Designing a minibinder against a Copia-like domain from Linum trigynum

The site posed a problem of mixed chemistry. Hydrophobic side chains lay among glutamines, serines, arginines and lysines, on both helices and loops, so a binder had to cover greasy surface while accommodating polar and charged neighbours. The target was the retrotransposon Copia-like N-terminal domain-containing protein of Linum trigynum, or possibly one domain of it.

Target sequence: MDDNQAEPPPQPEPQPQDPQQQNVVDPAFDPFFLHGSEQPRSLLVAEKLTATNYNDWSRAMLNALVAKNNLGFINDTILEPPATDARHGAWTRNNVMILSWIQQSTSSEIRKTILSRKTAAEAWKSLQTCYGS

Starting binder, 92 residues: SYKKEFEKILRKNKDVKQLKKIKKRAEEALDEEDEDDFYSRLTPVFEAMLPRPELFDYIVEIFKDNDYNGDMETYKSNFKLLVEVIDEVLNE

Predicted structure:
């Protein structure tokens, strides 16, 4: 079980809940799994956010985040776990990756308003508040 | 210091292929002078660090120490130091 990895989770399994089996867990679907790409530049949306294109921009970004299984990090359904939780590191790495995608998907003038946001959800909500309808 | 902690993390696992990939992506970002081009190179640097979560997590701690200052100069300062230490570790 130890592992280096995880397998597909189908499951269930009912009986046991925990730890011992621990490890029989697997996981096909893991919302914290990050897929690396071999691309030397990130290109998530065709046009960066400007003051006049929020609706088109947000739709394209949301579609891209759904395709990467990352929507929960911006819509409050995957919240930061306590620092003592074993998945806290994976949450943090996802948060940073999504922040970097938001940063590269905004124009320079708008990017300045979110560069110090701590979470992807905060950055996203700030853009929605400022540029959404 | 940040340099000493990078040295500690990188010396625990000297996988040459991983370190060269991380170095390559960081250098590509460092070479960009235009801000929009720089930010398009940022995610690939983090992606190259995914097999090394302790390194990724330490970069995040550096940004927490700087109140999450995500401007280009702050990223470039940290990436220059990282590349310097990777070079030192690869040349040992």
């Amino acid at each position: 079980m130890d592992d280096n990895q995880a397998e597909p989770p189908p499951q269930p399994e009912p009986q046991p809940q925990d730890p011992q089996q621990q490890n029989v867990v697997d996981p096909a679907f893991d919302p914290f799994f990050l897929h690396g790409s071999e691309q030397p530049r990130s290109l998530l949306v065709a046009e960066k956010l400007t003051a006049t294109n929020y609706n088109d921009w947000s739709r394209a970004m949301l579609n891209a985040l759904v395709a990467k299984n990352n929507l929960g990090f911006i819509n409050d359904t995957i919240l930061e776990p306590p620092a003592t939780d074993a998945r806290h590191g994976a949450w943090t790495r996802n948060n940073v990756m999504i922040l970097s995608w938001i940063q590269q998907s905004t124009s320079s003038e708008i990017r300045k308003t979110i560069l110090s946001r701590k979470t992807a959800a905060e950055a996203w909500k700030s853009l929605q508040t400022c540029y959404g309808s | 210091s940040y340099k000493k902690e990078f040295e500690k993390i990188l010396r625990k696992n000297k996988d040459v292929k991983q370190l060269k990939k991380i170095k390559k992506r960081a250098e590509e970002a460092l070479d960009e002078e235009d801000e929009d081009d720089f930010y398009s190179r940022l995610t690939p640097v983090f992606e190259a660090m995914l097999p090394r979560p302790e390194l990724f997590d330490y970069i995040v701690e550096i940004f927490k120490d700087n109140d999450y200052n995500g401007d280009m100069e702050t990223y470039k300062s940290n990436f220059k130091l990282l590349v310097e230490v990777i070079d030192e570790v690869l040349n040992e």

All structures and outcomes described here were computed, not measured. Each mutant was made from the current lead, meaning the best binder up to that point, and compared with it. Mutations always refer to the binder.

1. Changing Asp37 to Glu and Leu50 to Phe was predicted to weaken binding. Both sat in helix 3, which supplied much of the interface. Phe50 kept the contact with target Leu34 and also reached Arg93 and Met97. Glu37, however, lost the salt bridge and backbone hydrogen bond to target Arg41, and binder Ser40 lost its hydrogen bonds to the same loop. The added packing apparently could not repay these losses, and the starting design remained the current lead.

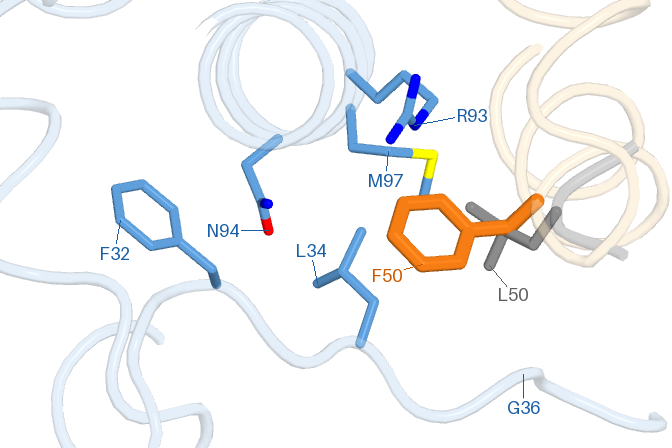
Leu50 to Phe near target Leu34, Arg93 and Met97, with the old side chain gray, the new one orange and target residues blue. In every panel, a dashed line is a polar contact in that particular model; the text goes by what most predictions agree on, which may be fewer bonds.

2. With Glu35 to Gln and Phe56 to Leu, predicted affinity decreased sharply. In helix 3, Glu35 had formed a salt bridge with target Arg111 and a hydrogen bond with Ser108; neutral Gln only grazed them. In helix 4, Phe56 had covered target Arg93, Val96 and Met97, whereas the smaller Leu reached only Arg93. Either loss could explain the result, and neither mutation was kept.

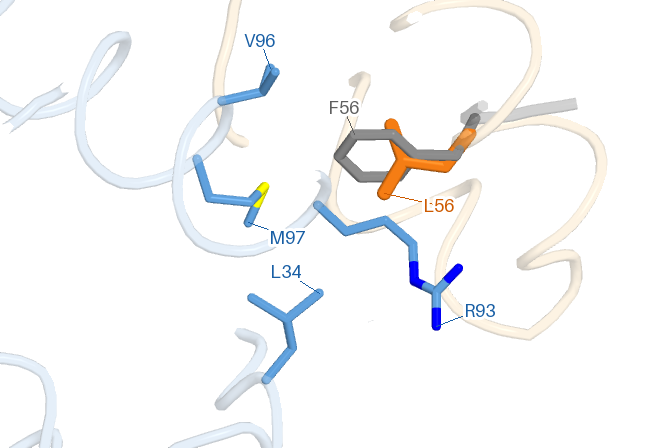
Phe56 to Leu beside target Arg93, Val96 and Met97.

3. Lys21 to Tyr and Thr43 to Pro were together predicted to strengthen binding. In helix 2, Tyr21 gave up a salt bridge with target Glu38. In helix 3, Pro43 traded a hydrogen bond with target Ser100 for packing against Ser100, Trp101 and Gln104. Binder Phe46 also reached target Ser100, and binder Tyr75 gained a hydrogen bond to target Gln103. Proline often strains helices, but its ring may have fitted this surface well. The mutant became the current lead.

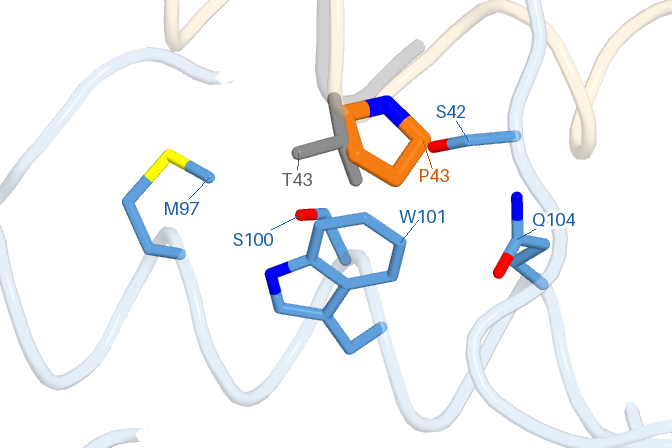
Thr43 to Pro beside target Ser100, Trp101 and Gln104.

4. Predicted affinity fell with Glu47 to Met and Tyr68 to His. Met47, in helix 3, still lay against target Met97 but could not replace the carboxylate's hydrogen bond to Ser37. In a binder loop, His68 lost tyrosine's contact with target Lys118, and nearby Gly70 lost its backbone hydrogen bond to target Leu115. Two separate attachments had loosened, and both mutations were dropped.

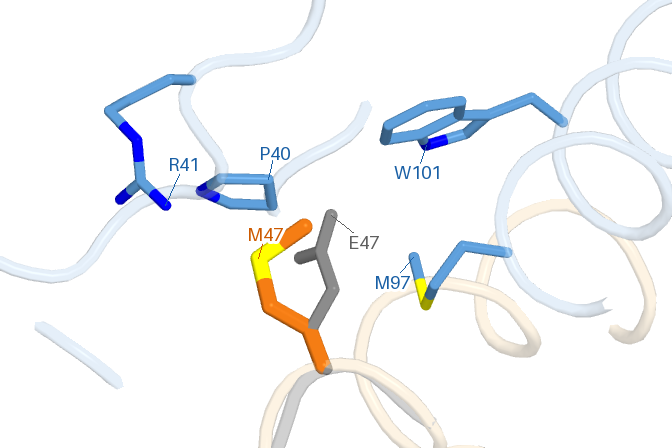
Glu47 to Met near target Met97 and Trp101, with the old binder laid onto the new pose.

5. The mutant carrying Glu32 to Trp and Pro43 to Ser was predicted to bind more weakly and was set aside. Loop residue Glu32 had paired with target Arg41, while Trp found no stable partner. Binder Asp37 and Ser40 also lost bonds to that arginine. Ser43 only brushed target Ser100, Trp101 and Gln104, suggesting that it was too small to fill proline's place.

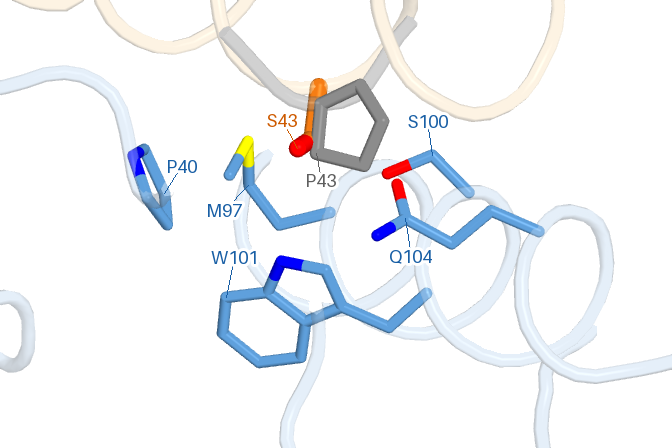
Pro43 to Ser facing target Ser100, Trp101 and Gln104.

6. Ser40 to Arg with Phe56 to His caused a large decrease in predicted affinity. Arg40, in helix 3, touched target Leu43 but lost serine's hydrogen bond to Arg41 and brought positive charge to an already basic region. His56, like Leu before it, retained target Arg93 but let go of Val96 and Met97. Charge repulsion and poorer hydrophobic coverage were both plausible causes. The current lead stood.

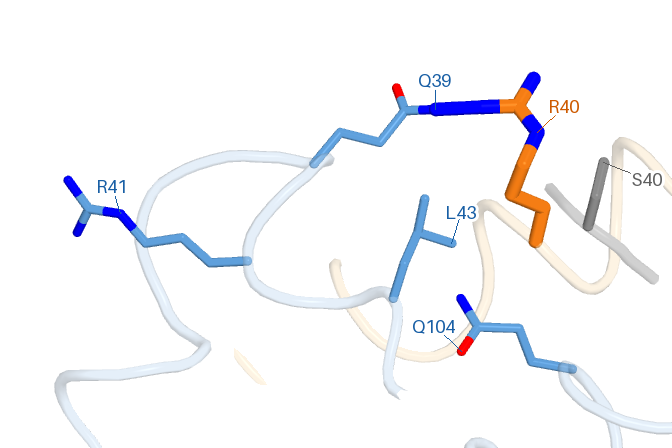
Ser40 to Arg near target Arg41, Leu43 and Gln104.

7. Predicted affinity increased with Ser40 to Asp and Gly70 to Tyr. Asp40 lost the hydrogen bond to target Arg41 but packed against Arg41 and Leu43, formed a salt bridge with Lys48 and kept the backbone hydrogen bond to Gln104. Loop residue Tyr70 preserved its backbone bond to target Leu115 and added a ring against Leu99, Gln103 and Leu115. Complementary charge and new packing could both have helped, and this mutant became the current lead.

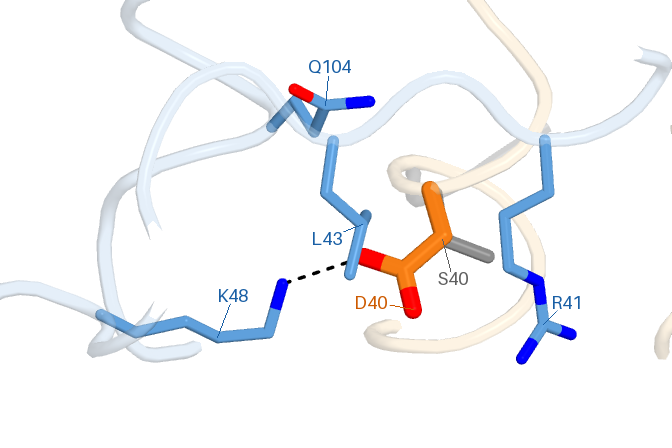
Ser40 to Asp among target Arg41, Leu43, Lys48 and Gln104.

8. Asp40 to Asn and Val60 to Thr left predicted affinity about the same, so neither was adopted. Asn40 replaced the salt bridge to target Lys48 with a hydrogen bond. Thr60, in helix 4, held target Thr92 but lost Val96. A neutral polar partner for the lysine therefore seemed sufficient.

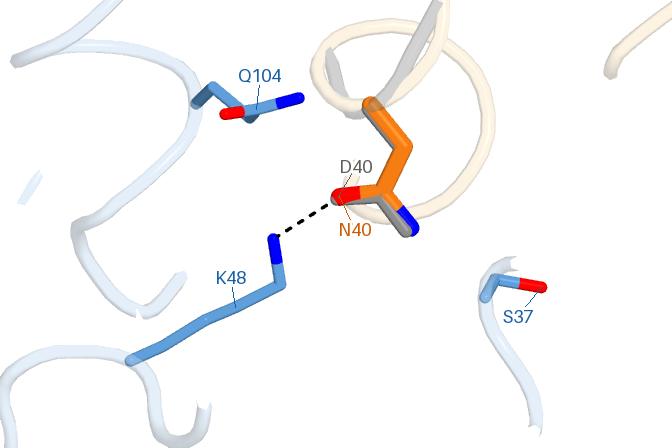
Asp40 to Asn near target Lys48 and Gln104, with the old binder laid onto the new pose.

9. Glu35 to Gly combined with Tyr39 to Thr was predicted to weaken binding greatly. Gly35 had no side chain to pair with target Arg111. Tyr39, one turn along helix 3, had spanned target Gln103, Arg111 and Leu115; the short Thr hydrogen-bonded to Arg111 but reached neither of the others. That new bond was probably poor compensation for a charge pair and a broad ring, and the mutant was discarded.

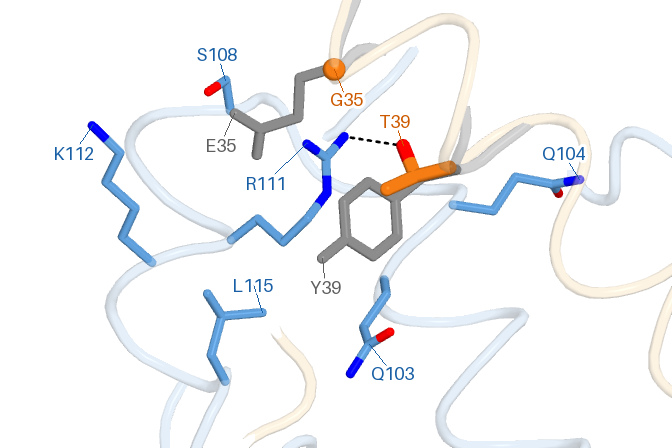
Tyr39 to Thr and Glu35 to Gly near target Gln103, Arg111 and Leu115.

10. Changing Asp15 to Ser and Lys17 to Glu made little difference to predicted binding. Neither position, one in a loop and one in helix 2, held a lasting target contact before or after, which probably explained why even a charge reversal was tolerated. The current lead was unchanged.

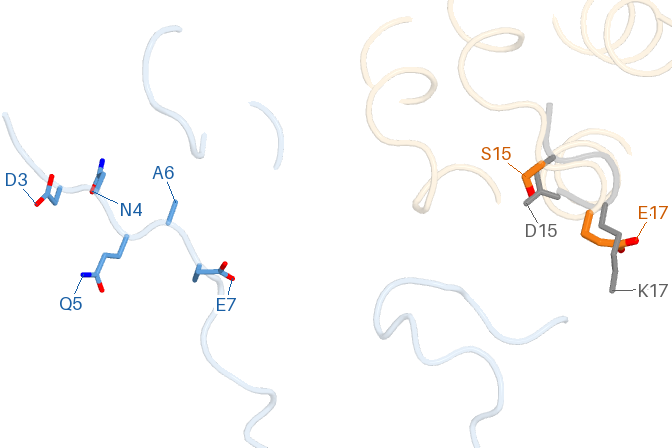
Lys17 to Glu and Asp15 to Ser, shown with target Asp3 through Glu7.

11. With Asp40 to Gly and Asp57 to Met, predicted affinity decreased. Gly40 lost the contacts with target Arg41, Leu43 and Lys48, and glycine also tends to destabilize helices. Met57, in helix 4, lay against target Gly89, Thr92 and Arg93 but gave up the salt bridge to Arg93. Wider packing did not appear to offset the removal of two carboxylates, and neither mutation was retained.

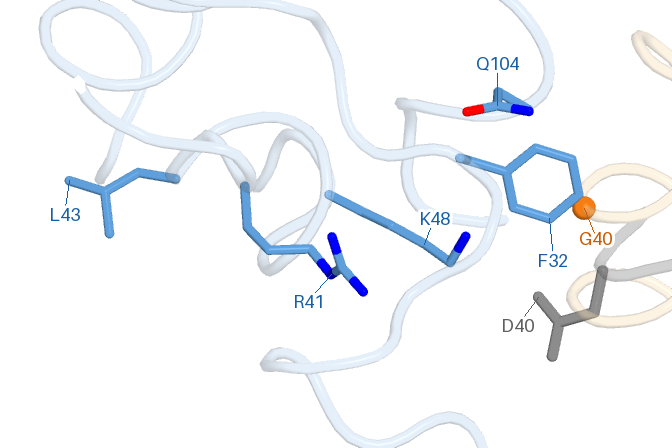
Asp40 to Gly near target Arg41, Leu43, Lys48 and Gln104.

12. Tyr39 to Asp and Phe56 to Met were predicted to weaken binding severely and were not kept. The complex could not be modelled with confidence, so the new contacts were unknown. The mutant lacked both the ring over target Gln103, Arg111 and Leu115 and the ring over Arg93, Val96 and Met97, which may have left it without enough anchorage.

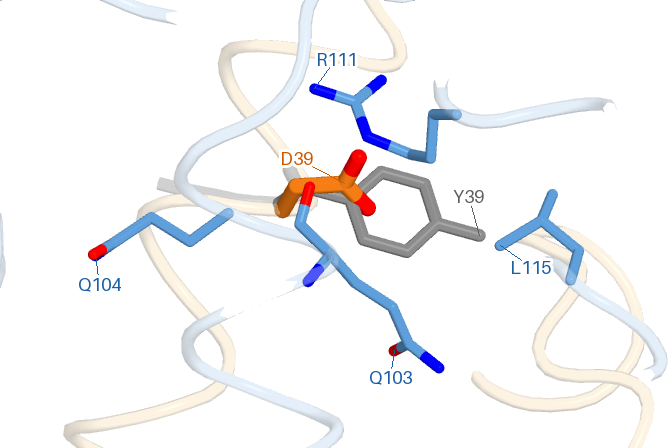
Tyr39 to Asp near target Gln103, Arg111 and Leu115, with the mutant laid onto the earlier design's pose.

13. Predicted affinity held roughly steady with Arg25 to His and Tyr70 to Gln. His25, in helix 2, lost the contacts with target Glu38 and Pro40. Gln70 no longer reached target Leu99, but stayed against Leu115 and hydrogen-bonded to Gln103 and the backbone of Leu115 and Arg117. Polar bonds could apparently stand in for the ring here. The current lead remained.

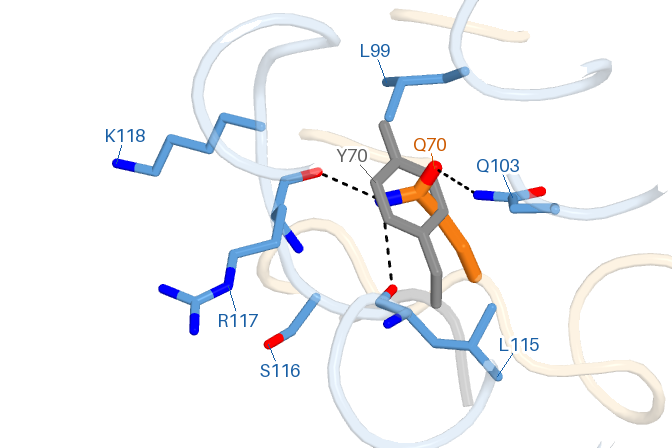
Tyr70 to Gln among target Leu99, Gln103, Leu115 and Arg117.

14. Lys14 to Ala and Arg41 to Leu had no clear effect on predicted binding and were not adopted. Loop position 14 had no steady target partner in either form. In helix 3, binder Arg41 had sat close to the like-charged target Arg41, and Leu packed against it instead. The repulsion may have been small to begin with.

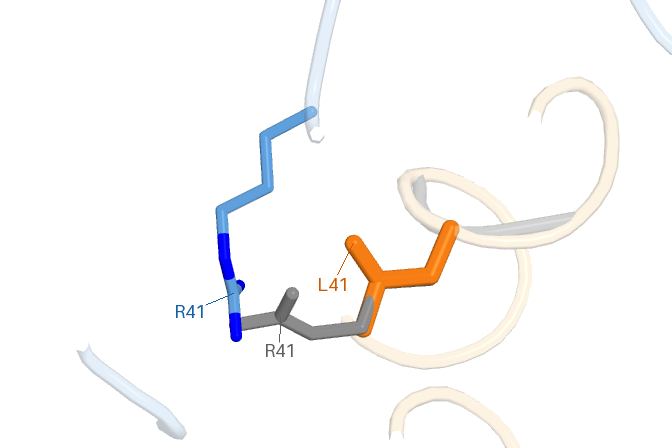
Binder Arg41 to Leu beside target Arg41, with the old binder laid onto the new pose.

15. The pair Lys14 to Arg and Tyr75 to Leu left predicted affinity essentially unchanged. Position 14 again made no stable contact. Leu75, in helix 5, lost tyrosine's hydrogen bond to target Gln103, suggesting that this bond contributed little. Neither mutation was carried forward.

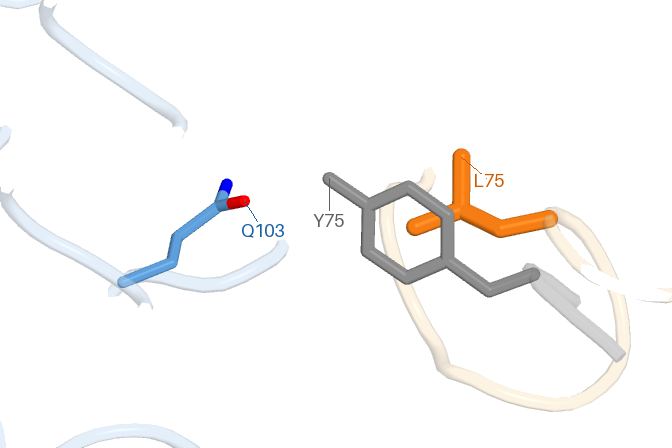
Tyr75 to Leu near target Gln103.

16. Val16 to Leu and Tyr21 to Lys were predicted neither to strengthen nor to weaken binding appreciably. Position 16, in helix 2, stayed free of steady target contacts. Lys21 regained its salt bridge with target Glu38, replacing a hydrogen bond that Tyr21 made to the Ser37 backbone in the current lead. This near-neutral reversal suggested that Pro43 had supplied most of the gain in mutant 3. The current lead was retained.

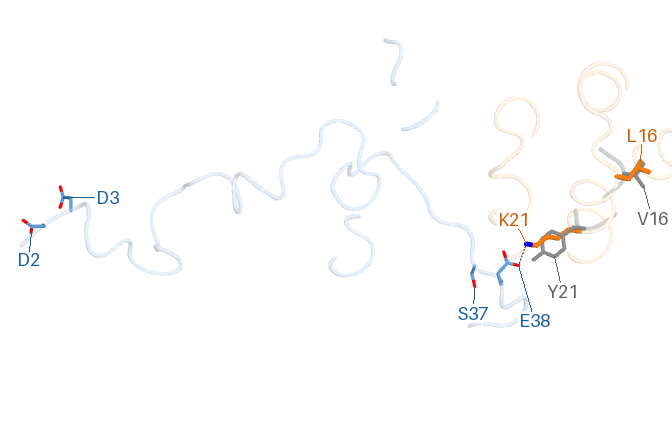
Tyr21 to Lys and Val16 to Leu, shown with target Asp2, Asp3, Ser37 and Glu38.

17. With Glu32 to Asp and Pro44 to Ala, predicted affinity was about the same, and neither was kept. The shorter Asp32 lost the salt bridge to target Arg41, while Ala44, in helix 3, still rested on target Pro40. The bridge thus seemed dispensable, pointing toward Pro43 to Ser as the likelier cause of the decline in mutant 5.

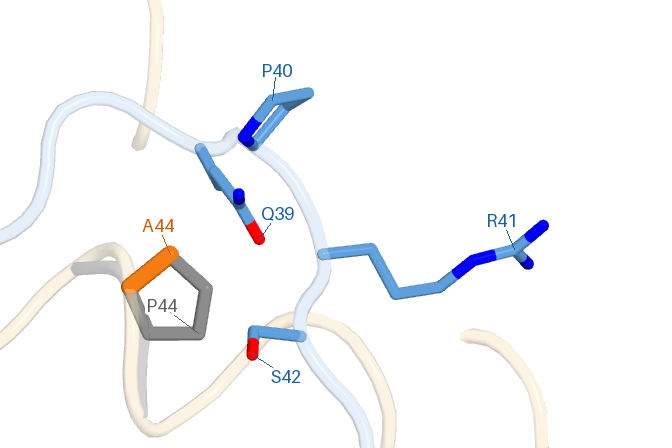
Pro44 to Ala beside target Pro40 and Arg41.

The best design overall was mutant 7, carrying Lys21 to Tyr, Ser40 to Asp, Thr43 to Pro and Gly70 to Tyr. Its interface was modelled with confidence, and it was predicted to bind more strongly than the starting design.

Final binder: SYKKEFEKILRKNKDVKQLKYIKKRAEEALDEEDEDDFYDRLPPVFEAMLPRPELFDYIVEIFKDNDYNYDMETYKSNFKLLVEVIDEVLNE

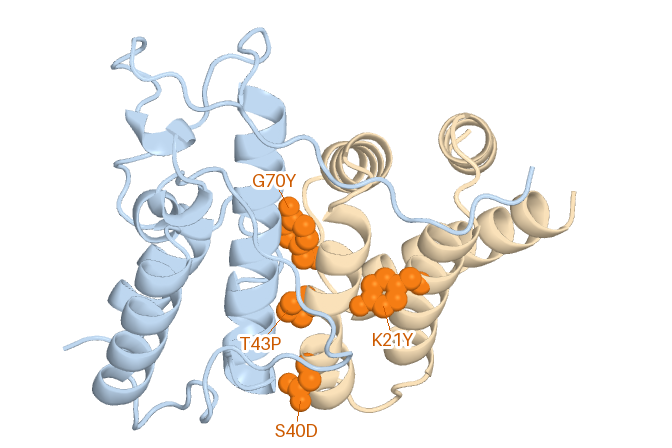
The whole final complex, with the target pale blue, the binder pale orange and side chains that differ from the start as orange spheres.

The predictions favored a binder with two aromatic anchors: Tyr39 across target Gln103, Arg111 and Leu115, and Phe56 across target Arg93, Val96 and Met97. Every large decline involved replacing at least one of them, though always as part of a double mutation. Between these anchors, they favored a compact ring, Pro43, against target Ser100, Trp101 and Gln104.

Around that core, the predictions favored keeping acids at binder positions 35, 37 and 57, facing target Arg111, Arg41 and Arg93, along with Glu47 near target Ser37 and Tyr68 against target Lys118. Position 40 suited Asp or Asn, able to bond with target Lys48, and position 70 suited Tyr or Gln, able to reach target Gln103 and Leu115. Binder positions 14 to 17, 21, 25, 41, 44, 60 and 75 tolerated the substitutions tried. The changes to avoid, on these predictions, were shrinking the anchors, putting Ser at 43 or Arg or Gly at 40, and trading the favored acids' polar bonds for hydrophobic contact.